Side-chain substitutions in a nanobody against an Activator of Hsp90 ATPase domain

The target is the Activator of Hsp90 ATPase AHSA1-like N-terminal domain-containing protein from Mucoromycota.

Target sequence: MSNWKNPNNWVNKNCFTWAKKYFSEELEGLEAQKDGHEVSINKIEDLSGDCDLNMRKGKIITIYDMALKLGFQGTLADGTEVIGSITIPEVAHDSEIDDYVFNISITDDSSAKQAIKPLIRKQLQPLICEKLDKFAGVMVETHGSDVYIEQGKLNNPPADQATNASA

Starting nanobody, numbered sequentially along the chain: QVQLVESGGGLVQAGGSLRLSCAASGSFDIILIMGWYRQAPGKQRELVAAITSSGIINYADSVKGRFTISRDNAKNTVYLQMNSLKPGDTAVYYCNLVTLYEREFYSYWGQGTQVTVSS

Structure prediction before any mutation:
């Protein structure tokens, strides 16, 4: 008496638009400061790739592989302003917390501006990693029940041959 | 792996109240979502209410202000208090759980309990 079990009717939800909003809400405004230096993430410069939630035989499967580019702004203790980006080339469903790669690029780079990098690596990256590590659980918590019900069972009216509202 | 025991359905007059219960047992690390869905004959199954482990509660617009979802984590039980019932609430009500177990996510469904609201 299972209302959800059909091996040929997969339920899938594209979560990319949600993911874009979620990363903006959670990552923009993250900040760190140490030794008079400060830095913050001020925008999501780019998010690309795929982000889906899928149901198979009562198992909810997160399927994502995205590239994320963050803009940052900082000020060194001497007043020097530093602007740049942090590129995380792979945010994937099988990423472990230690798997994330952070590529830091500084606009109009100079030797003085390099002081921002230890602040980012030691203080800001752990905050970003914590958010990334929680992403799959938050996605399932937000969308998991809707994916199972929304799509795979109710796309075609049974027996009545009513006009099909495609899903 | 997980068993769900639903109770509390039945026949009630319009304007009346019912309280549904769903108790979970079996293998899980965390119950991420506990929820109630309903399906009337010839209609799509729809979300009624859900409550997450973080305390976020969602209600269908049609039941807001009349239904209250709650969970008892010590008993792994979710409740749906249904007040001011209308004939349009007549449906089979299903309990659904979304769990985390050994790093994997699972969805489980109860057998359903009939709620009938007479006018």
């Amino acid at each position: 008496m299972s209302n959800w079990k059909n091996p040929n009717n997969w339920v899938n939800k594209n979560c990319f638009t949600w993911a874009k909003k979620y990363f903006s809400e959670e990552l923009e405004g993250l900040e760190a400061q140490k030794d008079g230096h400060e830095v913050s993430i001020n925008k999501i410069e780019d998010l690309s790739g795929d982000c889906d939630l899928n149901m198979r035989k009562g198992k909810i499967i997160t399927i994502y592989d995205m590239a994320l580019k963050l803009g940052f702004q900082g000020t060194l203790a001497d007043g020097t302003e530093v602007i740049g980006s942090i590129t995380i080339p792979e945010v994937a469903h099988d990423s472990e917390i230690d798997d994330y790669v952070f590529n830091i690029s500084i606009t109009d780079d100079s030797s003085a501006k390099q002081a921002i990098k230890p602040l980012i690596r030691k203080q800001l990256q752990p905050l970003i990693c914590e958010k990334l590590d929680k992403f799959a659980g938050v996605m399932v918590e937000t969308h998991g029940s809707d994916v199972y019900i929304e799509q795979g069972k109710l796309n075609n009216p049974p027996a009545d041959q009513a006009t099909n509202a495609s899903a | 792996q997980v068993q769900l025991v639903e109770s509390g359905g039945g026949l009630v007059q319009a304007g009346g109240s019912l309280r549904l219960s769903c108790a979970a047992s079996g293998s899980f690390d965390i119950i991420l979502i506990m929820g109630w869905y309903r399906q009337a004959p010839g209609k799509q199954r729809e979300l009624v209410a859900a409550i997450t482990s973080s305390g976020i509660i969602n209600y269908a617009d049609s039941v807001k202000g009349r239904f209250t979802i709650s969970r008892d984590n010590a008993k792994n039980t979710v409740y749906l208090q249904m007040n001011s019932l209308k004939p349009g609430d007549t449906a089979v009500y299903y309990c659904n759980l979304v769990t985390l177990y050994e790093r994997e996510f699972y969805s489980y469904w109860g057998q359903g309990t009939q709620v009938t609201v007479s006018s």

All structures and effects described here come from computational prediction, and real binding may differ.

The first design, I30->V/I33->T/V98->I, is predicted to be severely damaging. In the starting nanobody, I33 of CDR1 rests against target E141, V98 of CDR3 lies against target I60, and I30 has no stable partner. Threonine makes position 33 smaller and more polar, which may weaken its packing, but the variant has no reliable binding pose to test this against. The starting sequence remains the current lead.

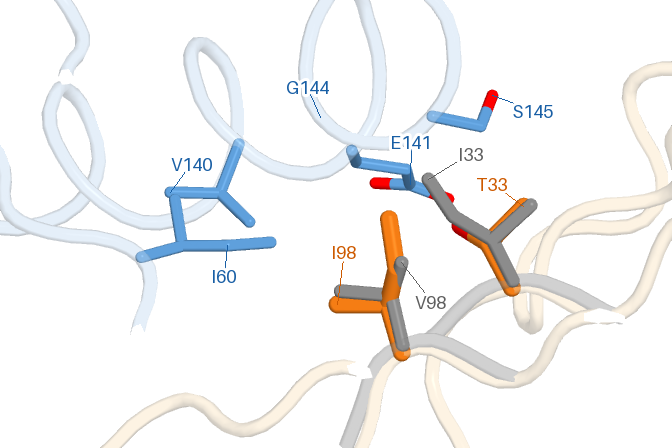
I33->T and V98->I laid onto the earlier pose near target I60, E141 and G144, with old side chains gray, new ones orange and target residues blue. Here and below, any dashes link polar atoms that lie close in one sampled model; the text goes by what most predictions agree on, which may be fewer bonds.

With I33->V/F105->Y, predicted binding is improved. Valine keeps the contact with target E141. Tyrosine, like phenylalanine, forms a backbone hydrogen bond with the target strand at I60 and packs against T62, G137 and V140, though it gives up packing on I60 and A136. The nanobody shifts, and its N96 gains a hydrogen bond to target S145. Either substitution could be responsible, and both pass into the current lead.

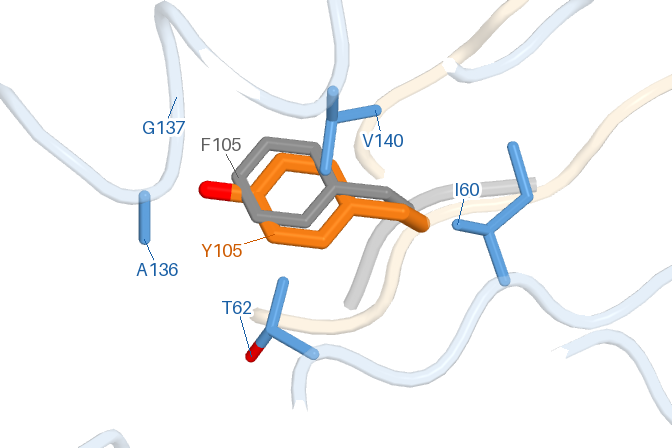
F105->Y with the old binder laid onto the new pose, beside target I60, T62, A136, G137 and V140.

L32->R/Y105->L/S107->T is expected to reduce affinity sharply. In the current lead, L32 only grazes target V140 and E141, Y105 spans the target's strand and helix, and S107 pairs its backbone with target G58. No dependable pose emerges for the variant. Loss of the broad aromatic ring is a plausible cause, although the new charge at 32 or the branching at 107 could also contribute.

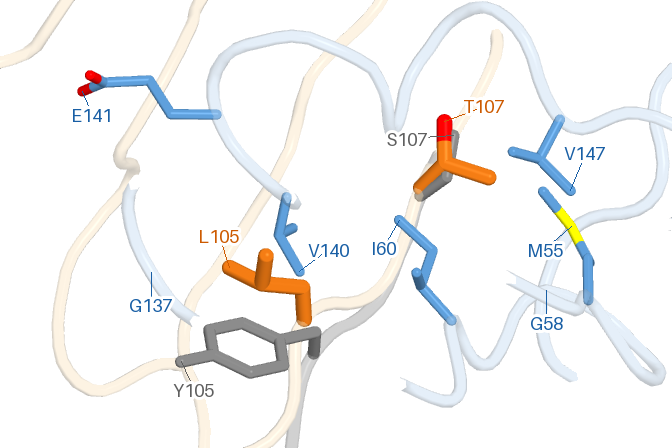
Y105->L and S107->T laid onto the earlier pose near target G58, I60, G137 and V140.

V33->N/R103->N/Y105->M is predicted to diminish binding greatly, and again the model cannot place the nanobody with confidence. Its R103 has no lasting target contact to lose, so suspicion falls on the other positions. Asparagine puts a polar amide where valine packs on target E141, and flexible methionine may be a poor replacement for a flat ring against target G137 and V140.

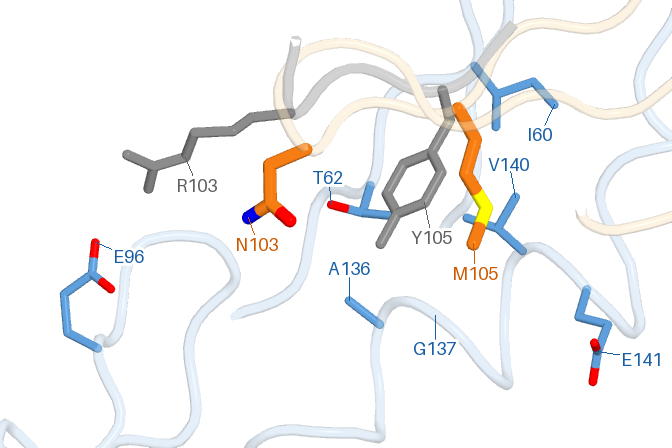
Y105->M and R103->N laid onto the earlier pose near target I60, T62, E96, G137 and V140.

I30->A/V98->I/S107->M is predicted to boost binding. Position 30 stays clear of the target. Where V98 only brushed the surface, the larger isoleucine packs against target I60 and G144. Methionine retains serine's backbone hydrogen bond to target G58 and extends its reach from I60 to M55 and Y148. Better filling of this nonpolar patch probably explains the gain, though no substitution is tested alone.

As the pose adjusts, nanobody L32, Q44 and Y105 gain packing on target V140, K153 and I60, respectively, while nanobody Y37 and N96 let go of target S145. This design becomes the current lead.

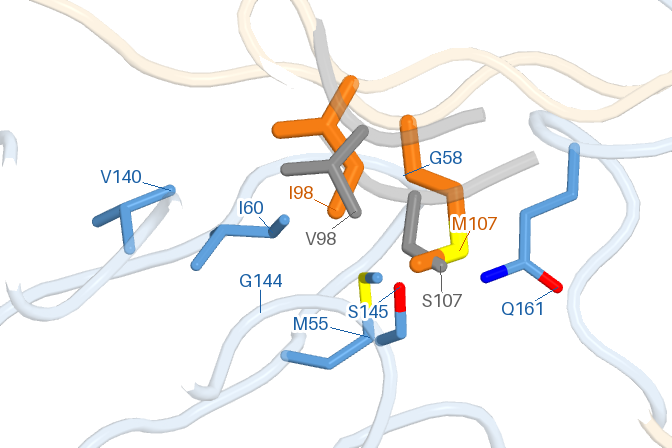
S107->M and V98->I beside target M55, G58, I60 and G144.

For L32->F/V33->M/Y108->F, predicted binding is greatly reduced. Nanobody L32 and V33 sit against V140 and E141 of the target helix, whereas Y108 hardly reaches target N164. Both CDR1 replacements are bulkier and may crowd the helix, but without a trustworthy pose this remains a conjecture.

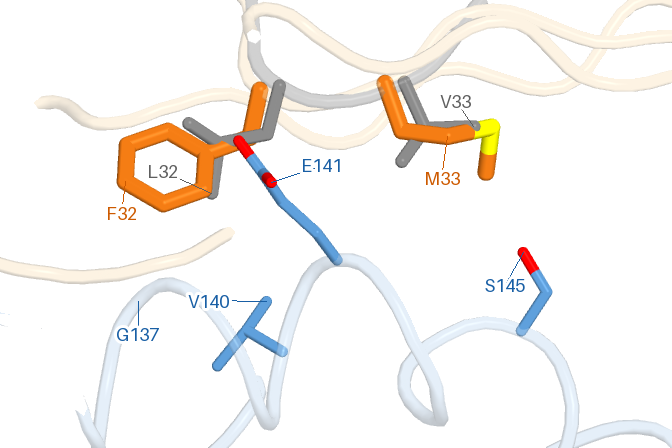
L32->F and V33->M near target G137, V140, E141 and S145.

T52->S/S53->G/Y105->L is predicted to be highly damaging. In CDR2, serine at 52 still packs on target E141, but glycine at 53 loses the hydrogen bonds that serine made to that glutamate. Leucine at 105 keeps its backbone bond and packing with target I60, yet no longer reaches T62, G137 or V140. The nanobody moves, and its M107 parts from target I60 and Y148. New contacts elsewhere apparently cannot offset the weakening of both a polar and a nonpolar anchor.

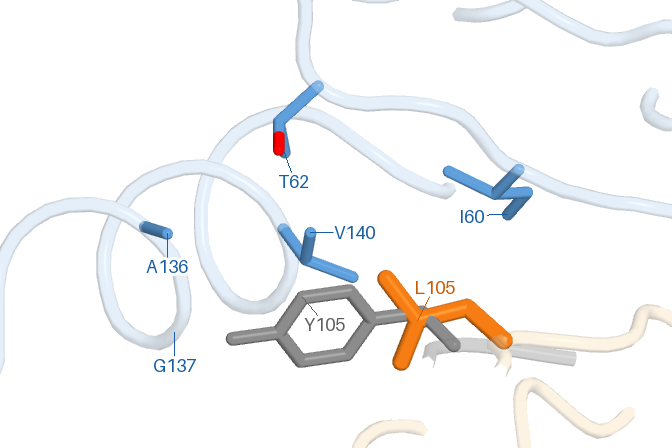
Y105->L beside target I60, T62, A136, G137 and V140.

A large drop in affinity is expected from L32->I/Y105->D/Y106->H, which yields no convincing pose. In the current lead, L32 contacts target V140, Y106 lies along target K59, and Y105 covers a largely nonpolar surface. Aspartate at 105 is the likeliest culprit, since it offers little packing area and its charge is costly to remove from water.

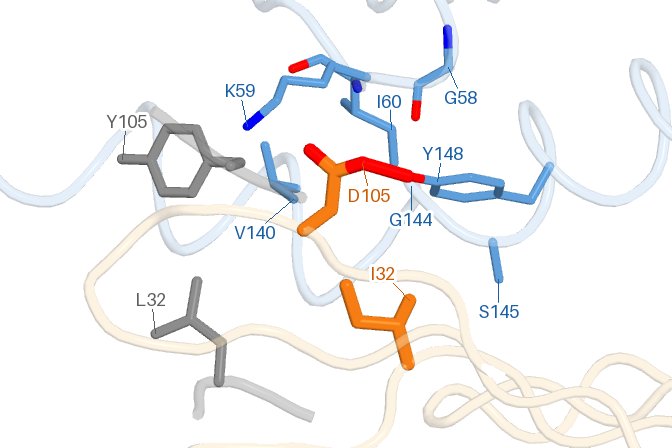
Y105->D and L32->I, with target G58, K59, I60 and V140 among the residues shown.

E102->R/Y105->F/M107->D is predicted to diminish binding severely, leaving the pose uncertain. Nanobody E102 has no regular partner, and phenylalanine at 105 already fits in the starting design. This points toward position 107, where a short, charged aspartate replaces the methionine lying against target M55, I60 and Y148.

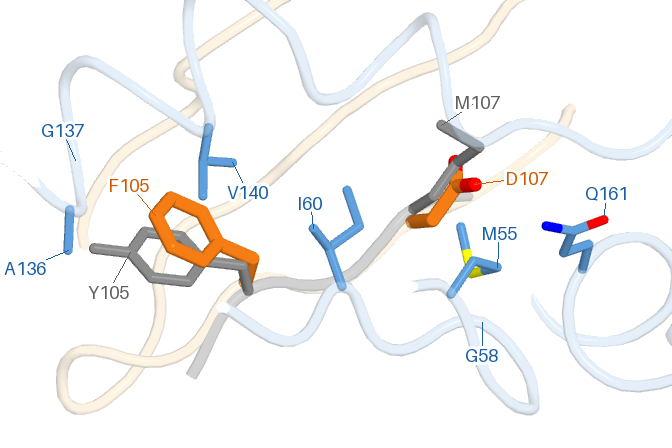
Y105->F and M107->D laid onto the earlier pose near target M55, G58, I60 and V140.

I98->T/R103->P/Y106->F is expected to reduce affinity substantially. Threonine only skims target I60 and V140, losing isoleucine's packing on I60 and G144, and the pose shifts. Proline removes a marginal contact with target E96 and may also constrain the CDR3 backbone. Phenylalanine lies on target K59 just as tyrosine does, so the other substitutions are more likely at fault.

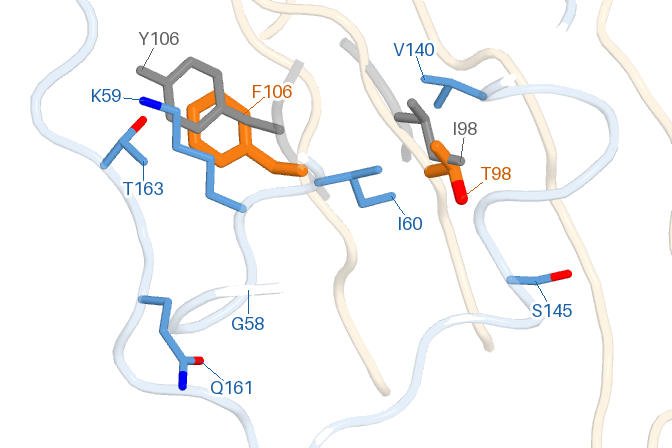
Y106->F and I98->T near target G58, K59, I60 and V140.

L100->T/E102->L/Y105->F is predicted to be tolerated, with binding about level with the current lead, which is retained. Positions 100 and 102 make no persistent target contact before or after. In a shifted pose, phenylalanine loses tyrosine's hydrogen bond to the backbone of target G137 but adds packing on A136, which may be a roughly even trade.

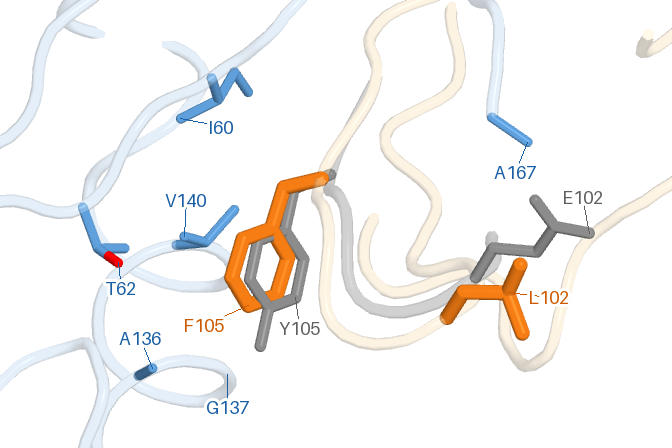
Y105->F and E102->L, shown with target I60, T62, A136, G137 and V140.

With T52->I/M107->L, predicted binding is reduced. Isoleucine still packs on target E141, and leucine keeps methionine's contacts with target M55, G58, I60 and Y148. The shifted nanobody even regains contacts with target S145, so the contacts do not explain the decline. One possibility is that the glutamate prefers a neighbor with a hydroxyl group.

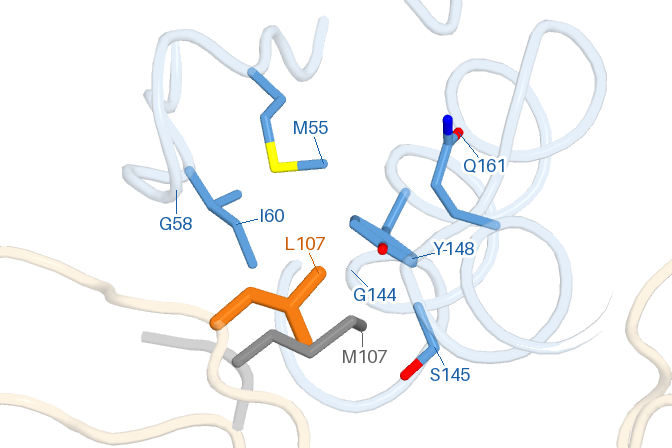
M107->L beside target M55, G58, I60 and Y148.

L32->V/I56->S/Y106->F is predicted to diminish binding. The shorter valine contacts target E141 in place of V140, position 56 stays out of contact, and the ring at 106 remains on target K59. Nanobody R103 gains a salt bridge to target E96, but Y105 loses its hold on target G137 and Q44 leaves target K153. Shortening residue 32 may loosen the fit along the helix.

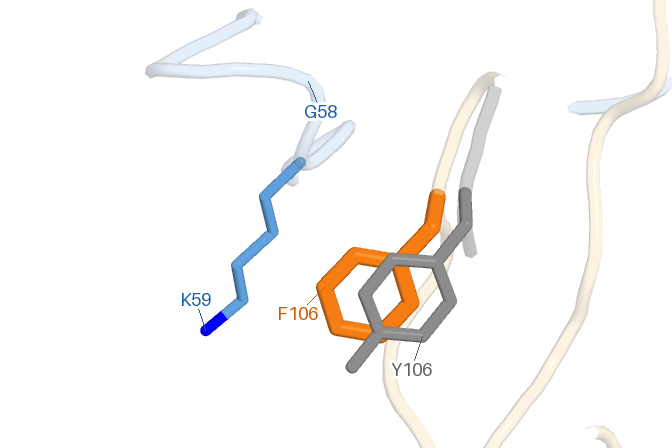
Y106->F beside target G58 and K59.

T52->S/S53->D/Y105->M is predicted to be very damaging, and no credible pose is found. In the current lead, T52 packs on target E141 and S53 hydrogen-bonds to it. Aspartate at 53 would bring one negative charge up to another, while methionine removes the ring at 105. Either could upset the interface.

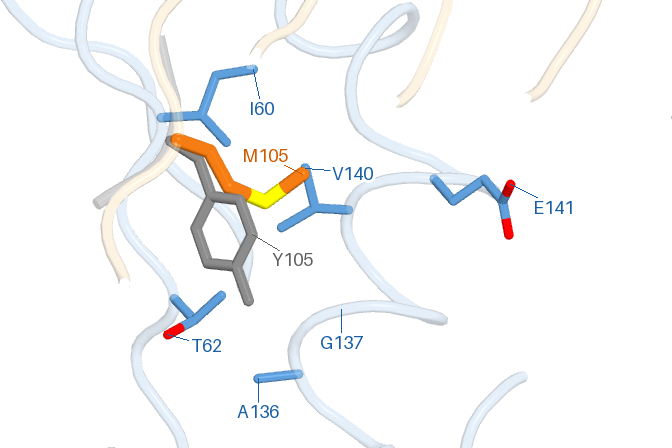
Y105->M laid onto the earlier pose near target I60, T62, G137 and V140.

For E102->L/Y105->F, predicted binding is essentially unchanged, and the current lead stands. Position 102 remains away from the target. Phenylalanine again exchanges the hydrogen bond to target G137 for packing on A136, and nanobody Q44 loses contact with target K153. The ring at 105 therefore seems to matter more than its hydroxyl.

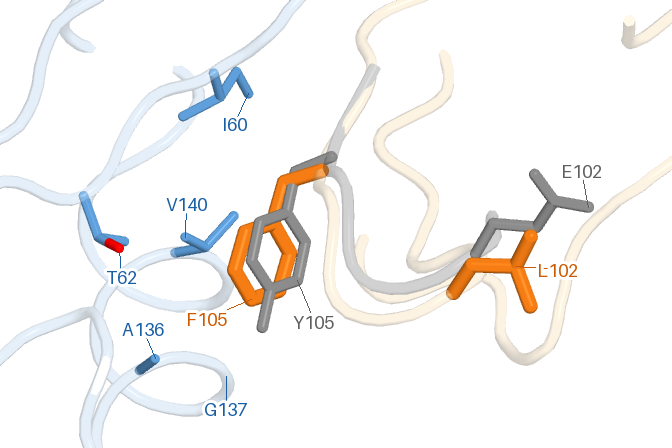
Y105->F and E102->L, with target I60, T62, A136, G137 and V140 drawn.

L32->R/V33->S is expected to reduce affinity markedly. Arginine leaves target V140, packs on G137 and E141, and forms a salt bridge with E141, while serine loses valine's contact with that residue. The pose changes, separating nanobody M107 from target Y148. An exposed salt bridge often contributes little because water competes for both charges, and here it seems not to repay the lost packing.

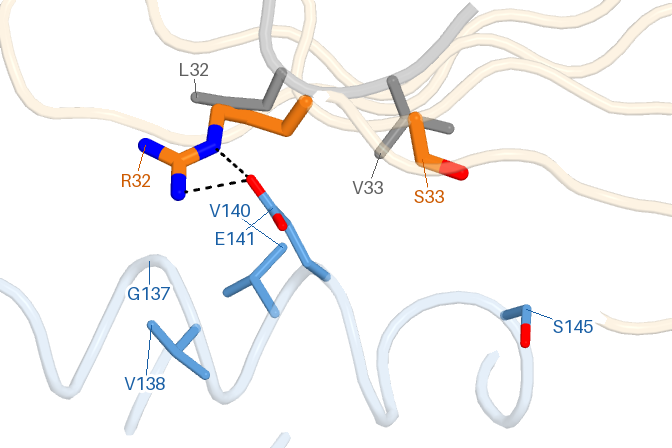
L32->R and V33->S near target G137, V140, E141 and S145.

L100->S/Y105->F/Y106->F is predicted to be advantageous. Serine at 100 has no steady target contact, F105 adds packing on target A136 while losing the hydroxyl's bond to G137, and F106 stays on target K59. In the adjusted pose, nanobody L32 packs on target E141, T52 hydrogen-bonds to that glutamate, and R103 forms a salt bridge with target D133, although Q44 leaves target K153. Both phenylalanines have appeared in designs that bring no gain, so the benefit may come from S100 or from the combination reseating the loop. All three are carried into the current lead.

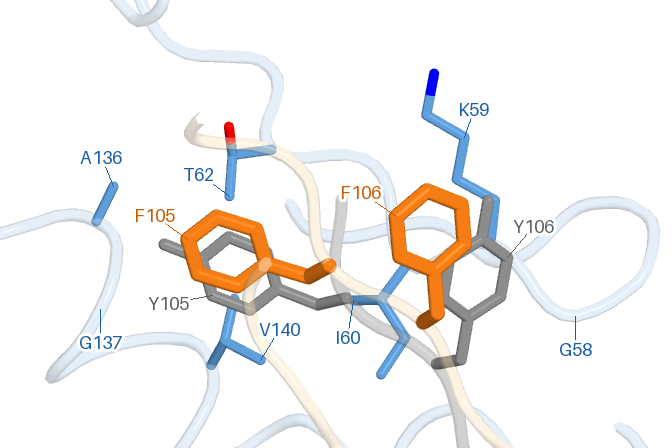
Y105->F and Y106->F beside target K59, I60, T62, A136, G137 and V140.

With L32->A/F106->L, predicted binding is much reduced. Alanine scarcely reaches target E141 and loses V140, both of which leucine packs against. Leucine at 106 still contacts target K59, but the pose shifts, breaking the salt bridge from nanobody R103 to target D133 and pulling F105 off target T62. The smaller side chains may support the neighboring CDR3 contacts less well. The current lead is kept.

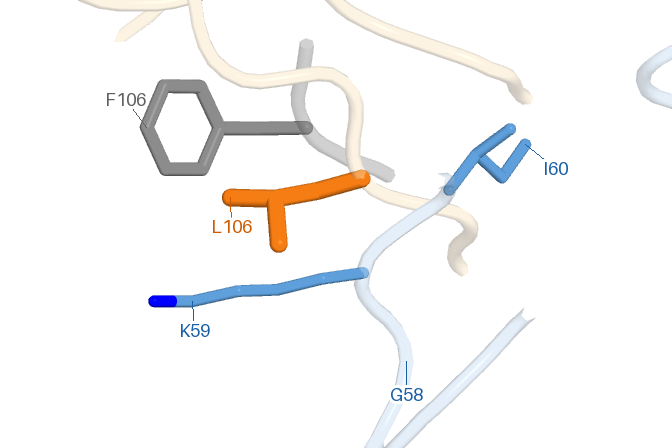
F106->L beside target G58, K59 and I60.

The best design overall carries I30->A/I33->V/V98->I/L100->S/Y106->F/S107->M, with position 105 back at its original phenylalanine. Its interface is modelled with confidence, and it is predicted to bind far better than the starting nanobody.

Final sequence: QVQLVESGGGLVQAGGSLRLSCAASGSFDAILVMGWYRQAPGKQRELVAAITSSGIINYADSVKGRFTISRDNAKNTVYLQMNSLKPGDTAVYYCNLITSYEREFFMYWGQGTQVTVSS

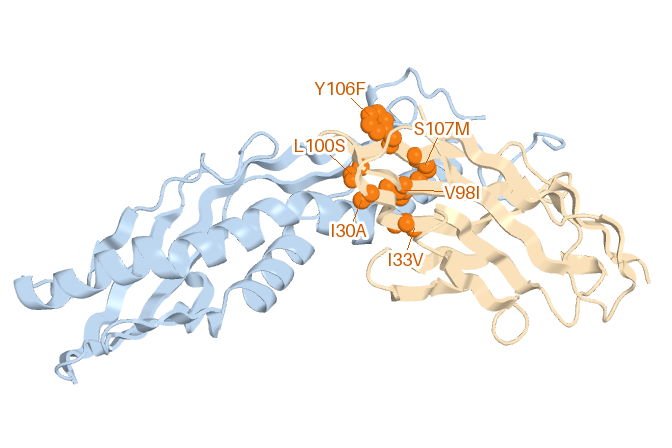
The final complex, with the target pale blue, the nanobody pale orange and the side chains that differ from the start as orange spheres.

The predictions favor a CDR3 that pairs its backbone with target G58 and I60, through nanobody positions 107 and 105, and fills the nonpolar surface between the target's strand and helix. Position 105 is best aromatic, either phenylalanine or tyrosine, to reach target T62, G137 and V140. Isoleucine at 98 covers target I60 and G144, and methionine at 107 reaches target M55 and Y148, the latter also contacted by framework Y37 and W109. An aromatic residue at 106 and glutamate at 104 suit target K59, and R103 can pair with target D133.

Along the target helix at V140 and E141, the predictions favor leucine at nanobody position 32 and a compact aliphatic residue such as valine at 33. The hydroxyl-bearing T52, S53 and S54 of CDR2 supply hydrogen bonds to target E141. Nanobody positions 30, 100 and 102 make no steady contact and appear more permissive.

The predictions disfavor nonaromatic residues at 105, aspartate at 107, polar residues at 33 or 98, glycine or aspartate at 53, and replacement of L32. Because these substitutions were all made in combination, each warning is an inference from the pattern across designs.